# Which side chains suit a nanobody against thioredoxin?

The target was a mammalian thioredoxin, a small protein that reduces disulfides through a Trp-Cys-Gly-Pro-Cys motif. The site covered the tryptophan of that motif, neighbouring loops rich in hydrophobic residues, and an acidic stretch running into a helix.

Target sequence: MELLEVDLVKAILSKEEFELALKEAGERLVAVDFSATWCGPCRTIKPLFRSLSLKYEDVVFLEVDADECEELLRDLEIICIPTFQFYKNEEKVGEFCGAVKEKLEAIIAELK

Starting nanobody sequence: EVQLLESGGGEVQPGGSLRLSCAASGFTVSDHIMSWYRQAPGKQREWVSTIEPDGTTHYAESVKGRFTISRDNAKNTLYLQMSSLRAEDTAVYYCARIVTYPPGDMTPFRYVWGQGTLVTVKP

The predicted pose of the binder on its target:
């Protein structure tokens, strides 16, 4: 018997898909986790990010992999992961780098 | 001086196979995250595969089951074995080293790229 993992995090596979997701979210807060499979700190905070996607059903949660979306991270000048970015109406309203669980929780509660 | 030199590209018929090589100098391949990327004409660079120092491998969905990343530590060389090739696999293939710094709550990183080798799959 296999347990189904449930979360509302959408995997982004391209720059175009990222831009579309921001447009479709409208006024909702969008929380973006820029990460990679080879990034240890990224793995440690990802369970929290997934659980938050279930807690805040009115917030859009996106996951962007550095390898899959190398162009996007290059264009955004992301050189350190995990980086979390927050958007409303396609405008960045917050950002921080690091697997800092308390900060992730606080910024989403504040900005939602 | 860190260098990555790809070879093994060429023309091949659909369904054919090729093995790409990436000879590395200035560092030990098995100590680093190593990747293959490709870039088709008029398109952005696309991730293909990654091998981590512990030997864990990852593949893009478009190549799973057809491509195999590996390395030969004695030759300090990264490989990409490609089989069941299709026209959409036509691209310049790049070897990449992902340089990371010791972990804390974040991982700074950068890529070091090779010069590329062309793979052409005839229609």
């Amino acid at each position: 018997m296999e347990l189904l993992e449930v979360d509302l995090v959408k995997a982004i596979l391209s720059k175009e898909e990222f831009e579309l997701a921001l447009k479709e979210a409208g006024e909702r807060l969008v929380a973006v986790d820029f990460s990679a499979t080879w990034c240890g700190p990224c793995r440690t905070i990802k369970p929290l990010f997934r659980s938050l996607s279930l807690k805040y059903e009115d917030v859009v949660f996106l996951e962007v992999d550095a390898d899959e979306c190398e162009e996007l991270l290059r264009d955004l000048e992301i050189i350190c992961i995990p980086t979390f970015q927050f958007y409303k109406n396609e405008e960045k309203v917050g950002e921080f780098c690091g697997a800092v669980k308390e900060k992730l929780e606080a910024i989403i509660a504040e900005l939602k | 001086e860190v260098q990555l030199l790809e070879s093994g590209g060429g023309e091949v018929q659909p369904g054919g196979s090729l093995r790409l090589s990436c000879a590395a100098s200035g560092f030990t391949v098995s100590d680093h995250i190593m990747s293959w990327y490709r870039q088709a004409p008029g398109k952005q660079r696309e991730w293909v595969s990654t091998i981590e120092p512990d030997g864990t491998t990852h593949y893009a969905e478009s190549v799973k089951g057809r491509f195999t990343i590996s390395r030969d530590n004695a030759k300090n060389t990264l490989y990409l074995q490609m089989s069941s090739l299709r026209a959409e696999d036509t691209a310049v293939y790049y070897c990449a080293r992902i340089v990371t710094y010791p972990p804390g709550d974040m991982t700074p990183f950068r890529y070091v790229w090779g010069q590329g080798t062309l793979v052409t799959v005839k229609p």

Residues are numbered sequentially along each chain, without an antibody numbering scheme. All structures and binding changes were computed, and none was checked by measurement. Each variant was made from the best design so far, called the parent, and compared with it.

## 1. Thr107Ser

Thr107, in the binder's CDR3, shared a backbone hydrogen bond with target Ile81. The predicted effect of Thr107Ser was unfavorable for binding, and the parent stayed.

The variant could not be placed reliably on the target. Serine can make the same backbone bond, so threonine's extra methyl group may have mattered for packing or for keeping the backbone extended.

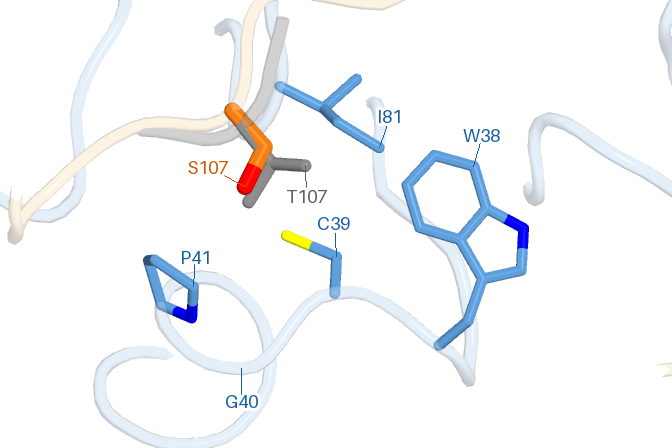
Thr107Ser, with the old side chain in gray, the new one in orange, and target Trp38, Cys39, Pro41 and Ile81 in blue. Only one of the repeated predictions is pictured each time, with dashes for its possible hydrogen bonds; the text follows the consensus of the predictions, so the two can differ.

## 2. Thr100Leu

Thr100 in CDR3 rested against target Trp38. Thr100Leu was evaluated computationally, and the call was unfavorable, so it was dropped.

No dependable model of the complex emerged. Leucine is more hydrophobic but also longer, and it may have crowded the tryptophan ring.

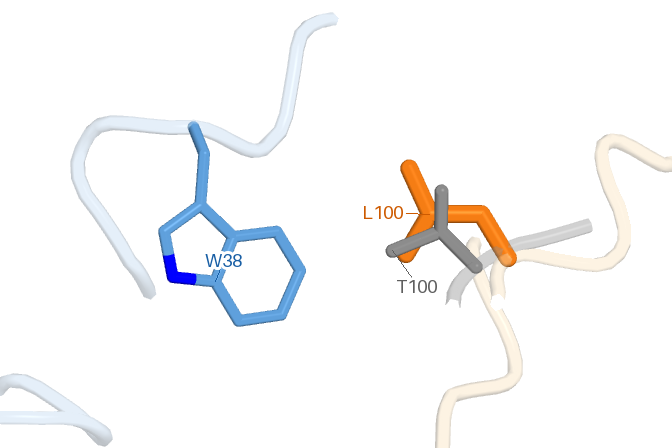
Thr100Leu beside target Trp38.

## 3. Phe109Ile

Phe109 in CDR3 contacted target Trp38, Ile79, Cys80 and Ile81, and its backbone hydrogen-bonded to that of Ile79. The Phe109Ile variant was predicted to bind worse and was set aside.

Its position on the target was uncertain. Isoleucine branches right next to the backbone, which could have made it a poor shape for the space the ring had filled.

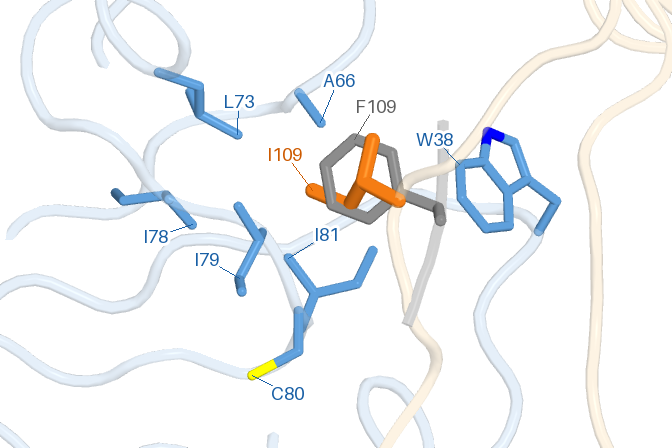
Phe109Ile with target Trp38, Leu73 and Ile78 through Ile81.

## 4. Phe109Leu

Leucine next replaced the same ring, which lay against target Trp38 and Ile79 through Ile81. Phe109Leu was predicted to be binding-neutral, and the parent kept phenylalanine.

Leu109 preserved the packing partners and the backbone bond. Elsewhere, binder Thr50 met target Trp38 while binder Thr100 left it, and binder Tyr111 lost its hydrogen bond to target Asp67. Aromaticity therefore seemed dispensable, provided the hydrophobic side chain branched farther out than isoleucine does.

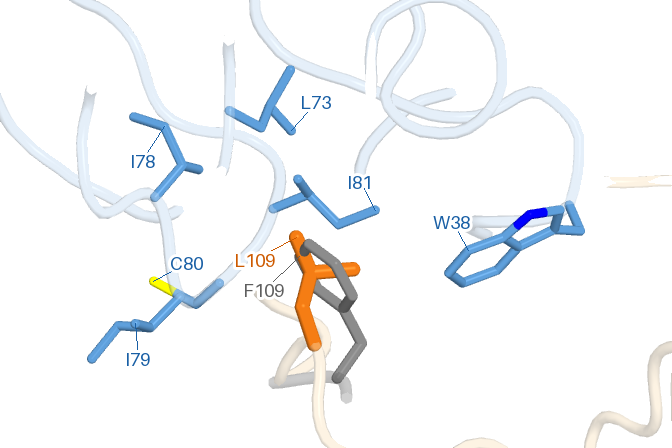
Phe109Leu with target Trp38, Leu73 and Ile78 through Ile81.

## 5. Tyr111His

Tyr111 in CDR3 hydrogen-bonded to target Asp67, in the acidic stretch. The computed effect of Tyr111His was unfavorable for binding, leaving the parent unchanged.

The model was too uncertain to show new contacts. Histidine is shorter than tyrosine and mostly uncharged at neutral pH, so it may have fallen short of the carboxylate without offering any compensating attraction.

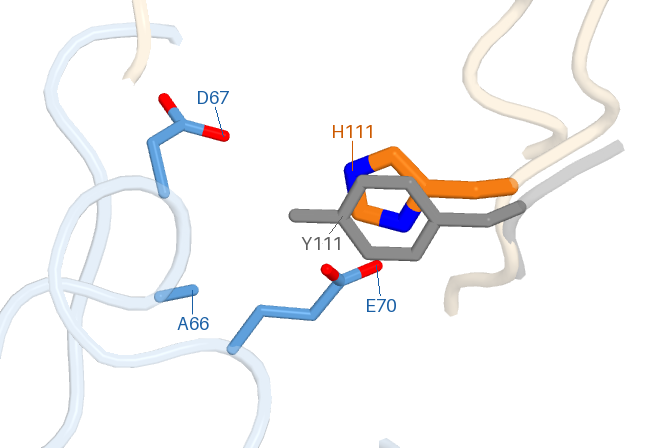
Tyr111His near target Ala66, Asp67 and Glu70.

## 6. Thr107Phe

This replacement put a large ring on binder residue 107, whose backbone paired with target Ile81. When Thr107Phe was evaluated, the prediction was strongly unfavorable, and threonine stayed.

No reliable binding geometry was found. The ring probably lacked room so close to the target's active-site loop. Together with the serine result, this suggested a snug fit for a small, branched side chain.

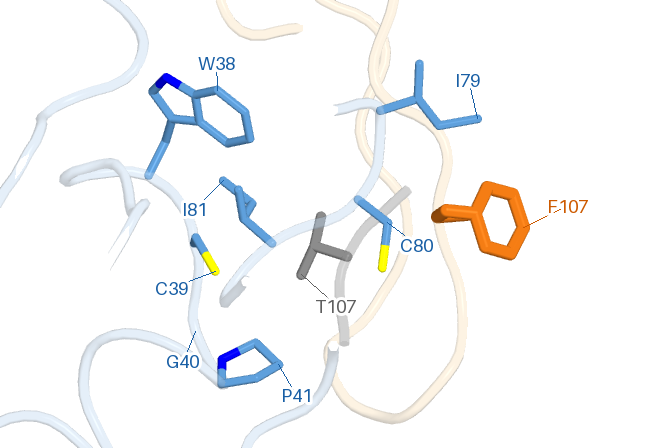
Thr107Phe laid onto the parent's pose, with target Trp38 through Pro41 and Ile79 through Ile81.

## 7. Ile33Thr

Ile33 in the binder's CDR1 packed against target Trp38. The Ile33Thr variant was expected to bind worse and was not kept.

The calculation gave no trustworthy complex. Threonine retains the branching but is smaller and more polar, so it likely covered the indole ring less well.

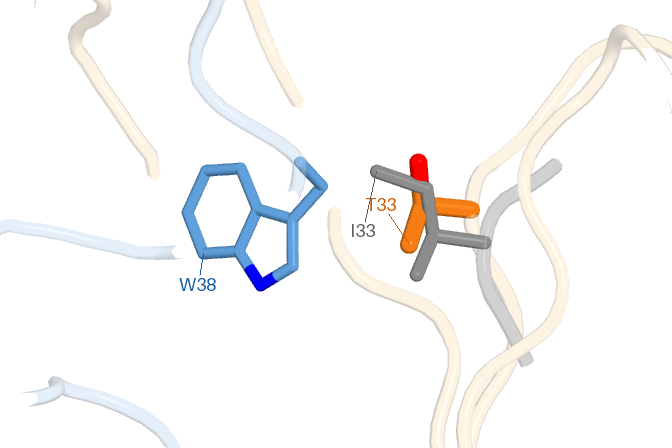
Ile33Thr beside target Trp38.

## 8. Pro108Met

Pro108 in CDR3 only grazed target Ile79 and Cys80. Pro108Met was a predicted gain for binding, and this variant became the parent.

Met108 packed against both residues. Binder Phe109 picked up target Ile78 and released Cys80, while binder Tyr37 and Tyr111 each lost a hydrogen bond to target Asp67. In this background, the flexible methionine may have covered enough hydrophobic surface to outweigh those losses.

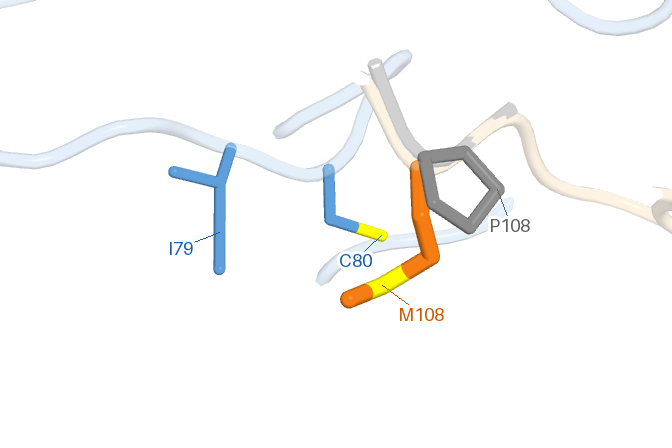
Pro108Met with target Ile79 and Cys80.

## 9. Met106Phe

Met106 in CDR3 lay against target Cys80, Cys97 and Gly98. The modelled effect of Met106Phe was strongly unfavorable for binding, so methionine was retained.

The variant had no credible placement. Both residues are hydrophobic, which pointed to shape as the cause: methionine can bend along a surface that may not accommodate a broad, rigid ring.

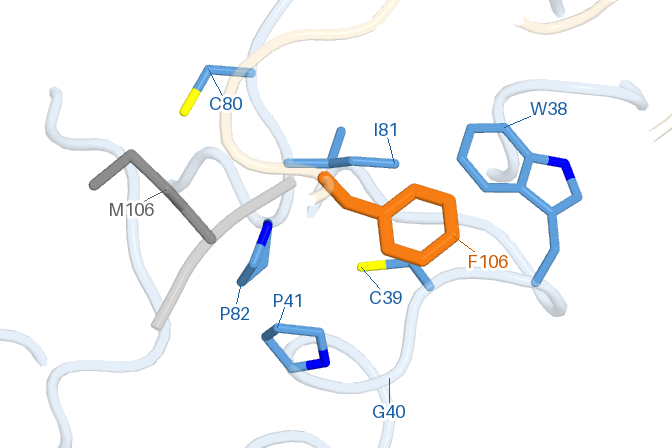
Met106Phe laid onto the parent's pose, with target Trp38 through Pro41 and Cys80 through Pro82.

## 10. Tyr111Arg

In the current parent, binder Tyr111 leaned on target Glu70. Tyr111Arg was evaluated for its effect on binding, and the computed call was favorable, so it was carried forward with Met108.

Arg111 kept the Glu70 contact, formed a salt bridge with target Asp67 and hydrogen-bonded to the backbone of target Ala66. Binder Tyr37 regained its bond to Asp67, while binder Phe109 lost touch with target Ile78. Arginine plausibly supplied the reach and positive charge that histidine had lacked for this acidic patch.

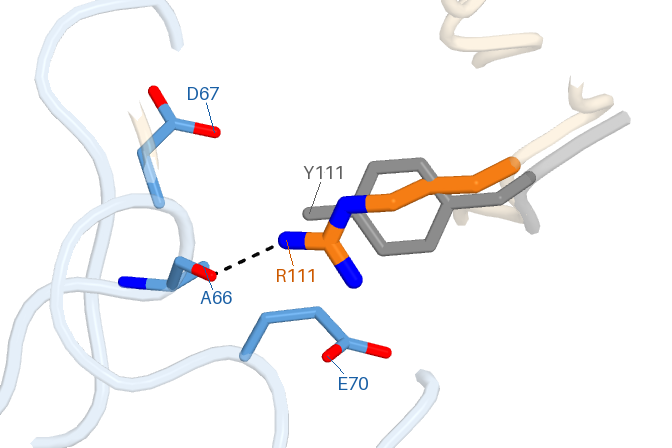
Tyr111Arg near target Ala66, Asp67 and Glu70.

## 11. Pro103Leu

Pro103 in CDR3 had no consistent contact with the target. The Pro103Leu variant was predicted to bind better and became the parent, keeping Met108 and Arg111.

Leu103 made no lasting contact either, so the contacts did not explain the gain. Removing proline's backbone restriction might have helped the loop adopt its bound shape.

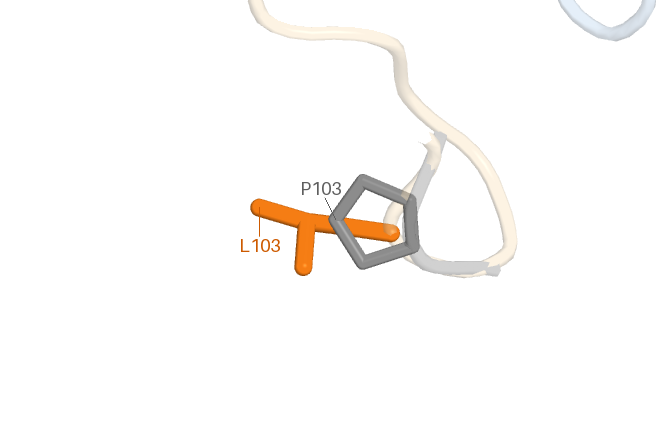
Pro103Leu, with no target residue close enough to be drawn.

## 12. Gly104Ile

Gly104 in CDR3 only brushed target Pro41. Gly104Ile was binding-neutral in the prediction and was not adopted.

Ile104 found no stable partner, although binder Trp113 now touched target Glu70. The added hydrophobic bulk presumably contributed little because it was not buried against the target.

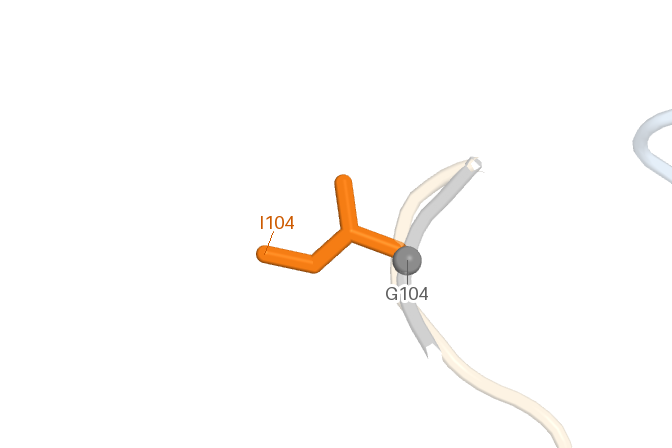
Gly104Ile, with no target residue near enough to appear.

## 13. Met108Pro

Binder Met108, by now packing against target Ile79 alone, was returned to proline. The predicted effect of Met108Pro was neutral for binding, and methionine stayed.

Pro108 contacted target Cys80 instead, as did binder Phe109, while binder Met106 lost target Gly98. Methionine's earlier advantage thus appeared to depend on context. With Leu103 and Arg111 present, the loop may have packed comparably with either residue.

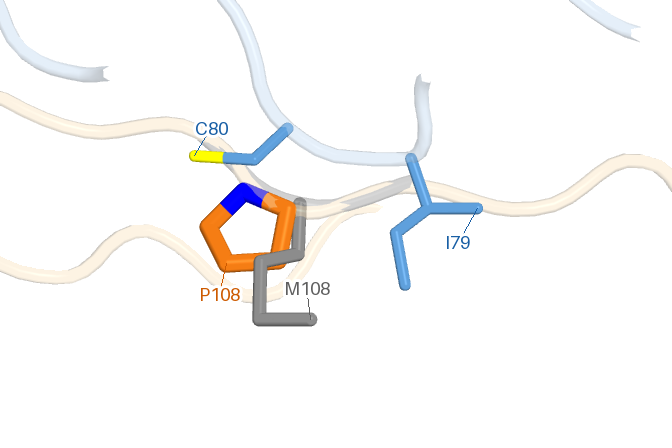
Met108Pro with target Ile79 and Cys80.

## 14. Ile33Arg

Binder Ile33 still sat against target Trp38. Ile33Arg was evaluated, and the predicted call was unfavorable, so the parent stood.

Arg33 also packed against Trp38. Binder Thr107 gained contact with that ring and binder Trp113 with target Glu70, but binder Glu52 left the ring and binder Gln44 lost its hydrogen bond to target Glu71. As with threonine, a more polar residue seemed to suit this spot less well than isoleucine.

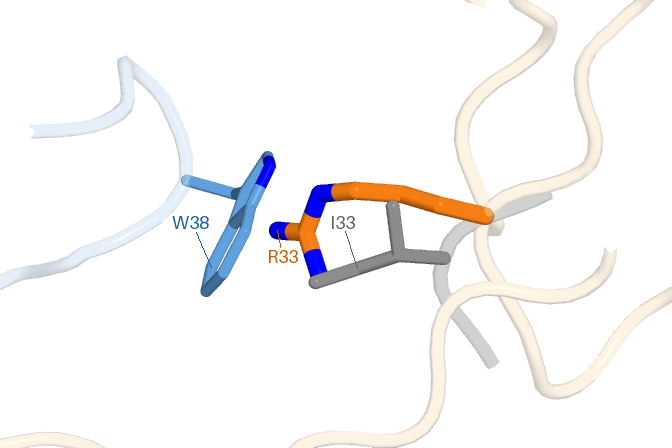
Ile33Arg beside target Trp38.

## 15. Phe109Ile

This replacement was repeated in the newer parent, where binder Phe109 contacted target Trp38, Ile79 and Ile81 and shared a backbone bond with Ile79. Phe109Ile was a large predicted loss for binding and was discarded.

Ile109 kept all those interactions, so the contacts alone did not account for the loss. Since leucine had been tolerated earlier, isoleucine's branching may have given looser or more strained packing against the same partners.

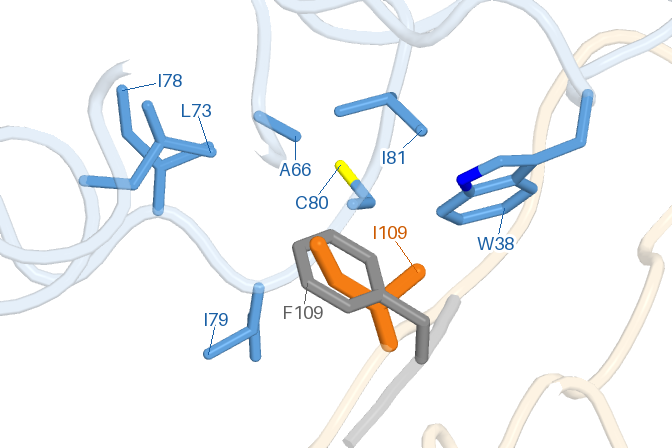
Phe109Ile with target Trp38, Ala66, Leu73 and Ile78 through Ile81.

## 16. Tyr101Glu

Tyr101 in CDR3 had no regular partner on the target. The Tyr101Glu variant was predicted to bind about as well as the parent and was not carried forward.

Glu101 likewise made no persistent contact, and binder Phe109 regained target Ile78. The position probably faced solvent, where a new charge would cost little.

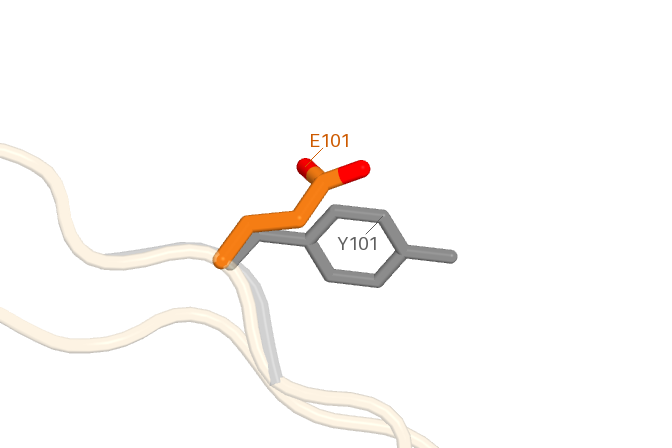
Tyr101Glu, with no target residue within drawing range.

## 17. His58Ser

His58 in the binder's CDR2 touched target Thr37. His58Ser was computed to be binding-neutral, and the parent was kept.

Ser58 no longer held that contact, while binder Trp113 met target Glu70. The histidine contact was probably peripheral, or its loss was offset.

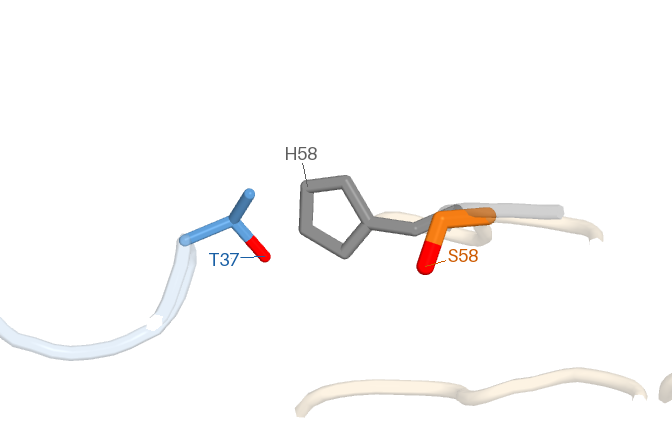
His58Ser beside target Thr37.

## The best design and what the target wants

The best design was Pro103Leu/Pro108Met/Tyr111Arg, from variant 11. It was predicted to bind far better than the start, and its interface was modelled with confidence.

Final nanobody sequence: EVQLLESGGGEVQPGGSLRLSCAASGFTVSDHIMSWYRQAPGKQREWVSTIEPDGTTHYAESVKGRFTISRDNAKNTLYLQMSSLRAEDTAVYYCARIVTYPLGDMTMFRRVWGQGTLVTVKP

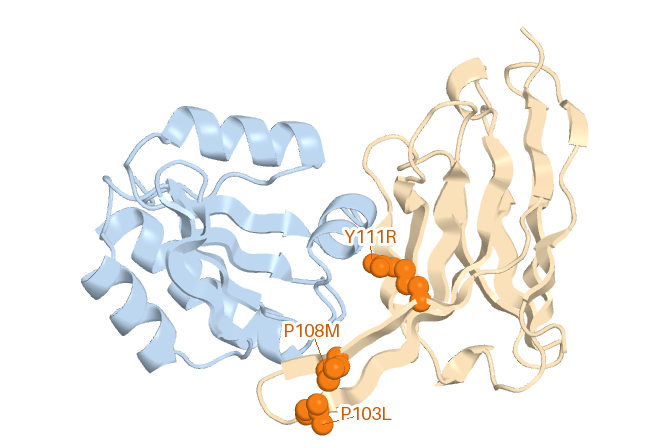
The final complex, with thioredoxin in pale blue, the nanobody in pale orange, and its Leu103, Met108 and Arg111 side chains as orange spheres.

The predictions favored a CDR3 that paired its backbone with the target's, through binder Asp105, Thr107 and Phe109 against target Ala99, Ile81 and Ile79, respectively. Along that stretch they preferred flexible methionine at 106, compact threonine at 107, and phenylalanine or leucine at 109. Target Trp38 was surrounded by binder Ile33, Glu52, Ile98, Thr100 and Phe109.

At the target's acidic patch, from Asp67 to Glu71, the predictions favored a long, positive arginine at binder position 111, alongside framework Tyr37, Gln44 and Trp47. Leucine at 103 helped without steady contact, and methionine at 108 showed an advantage only in the earlier background. The replacements tried at 58, 101 and 104 made little difference.

The predictions argued against phenylalanine at 106 or 107, serine at 107, leucine at 100, isoleucine at 109, histidine at 111 and polar residues at 33. Overall, they rewarded a close match of shape on the hydrophobic surface and complementary charge beside it.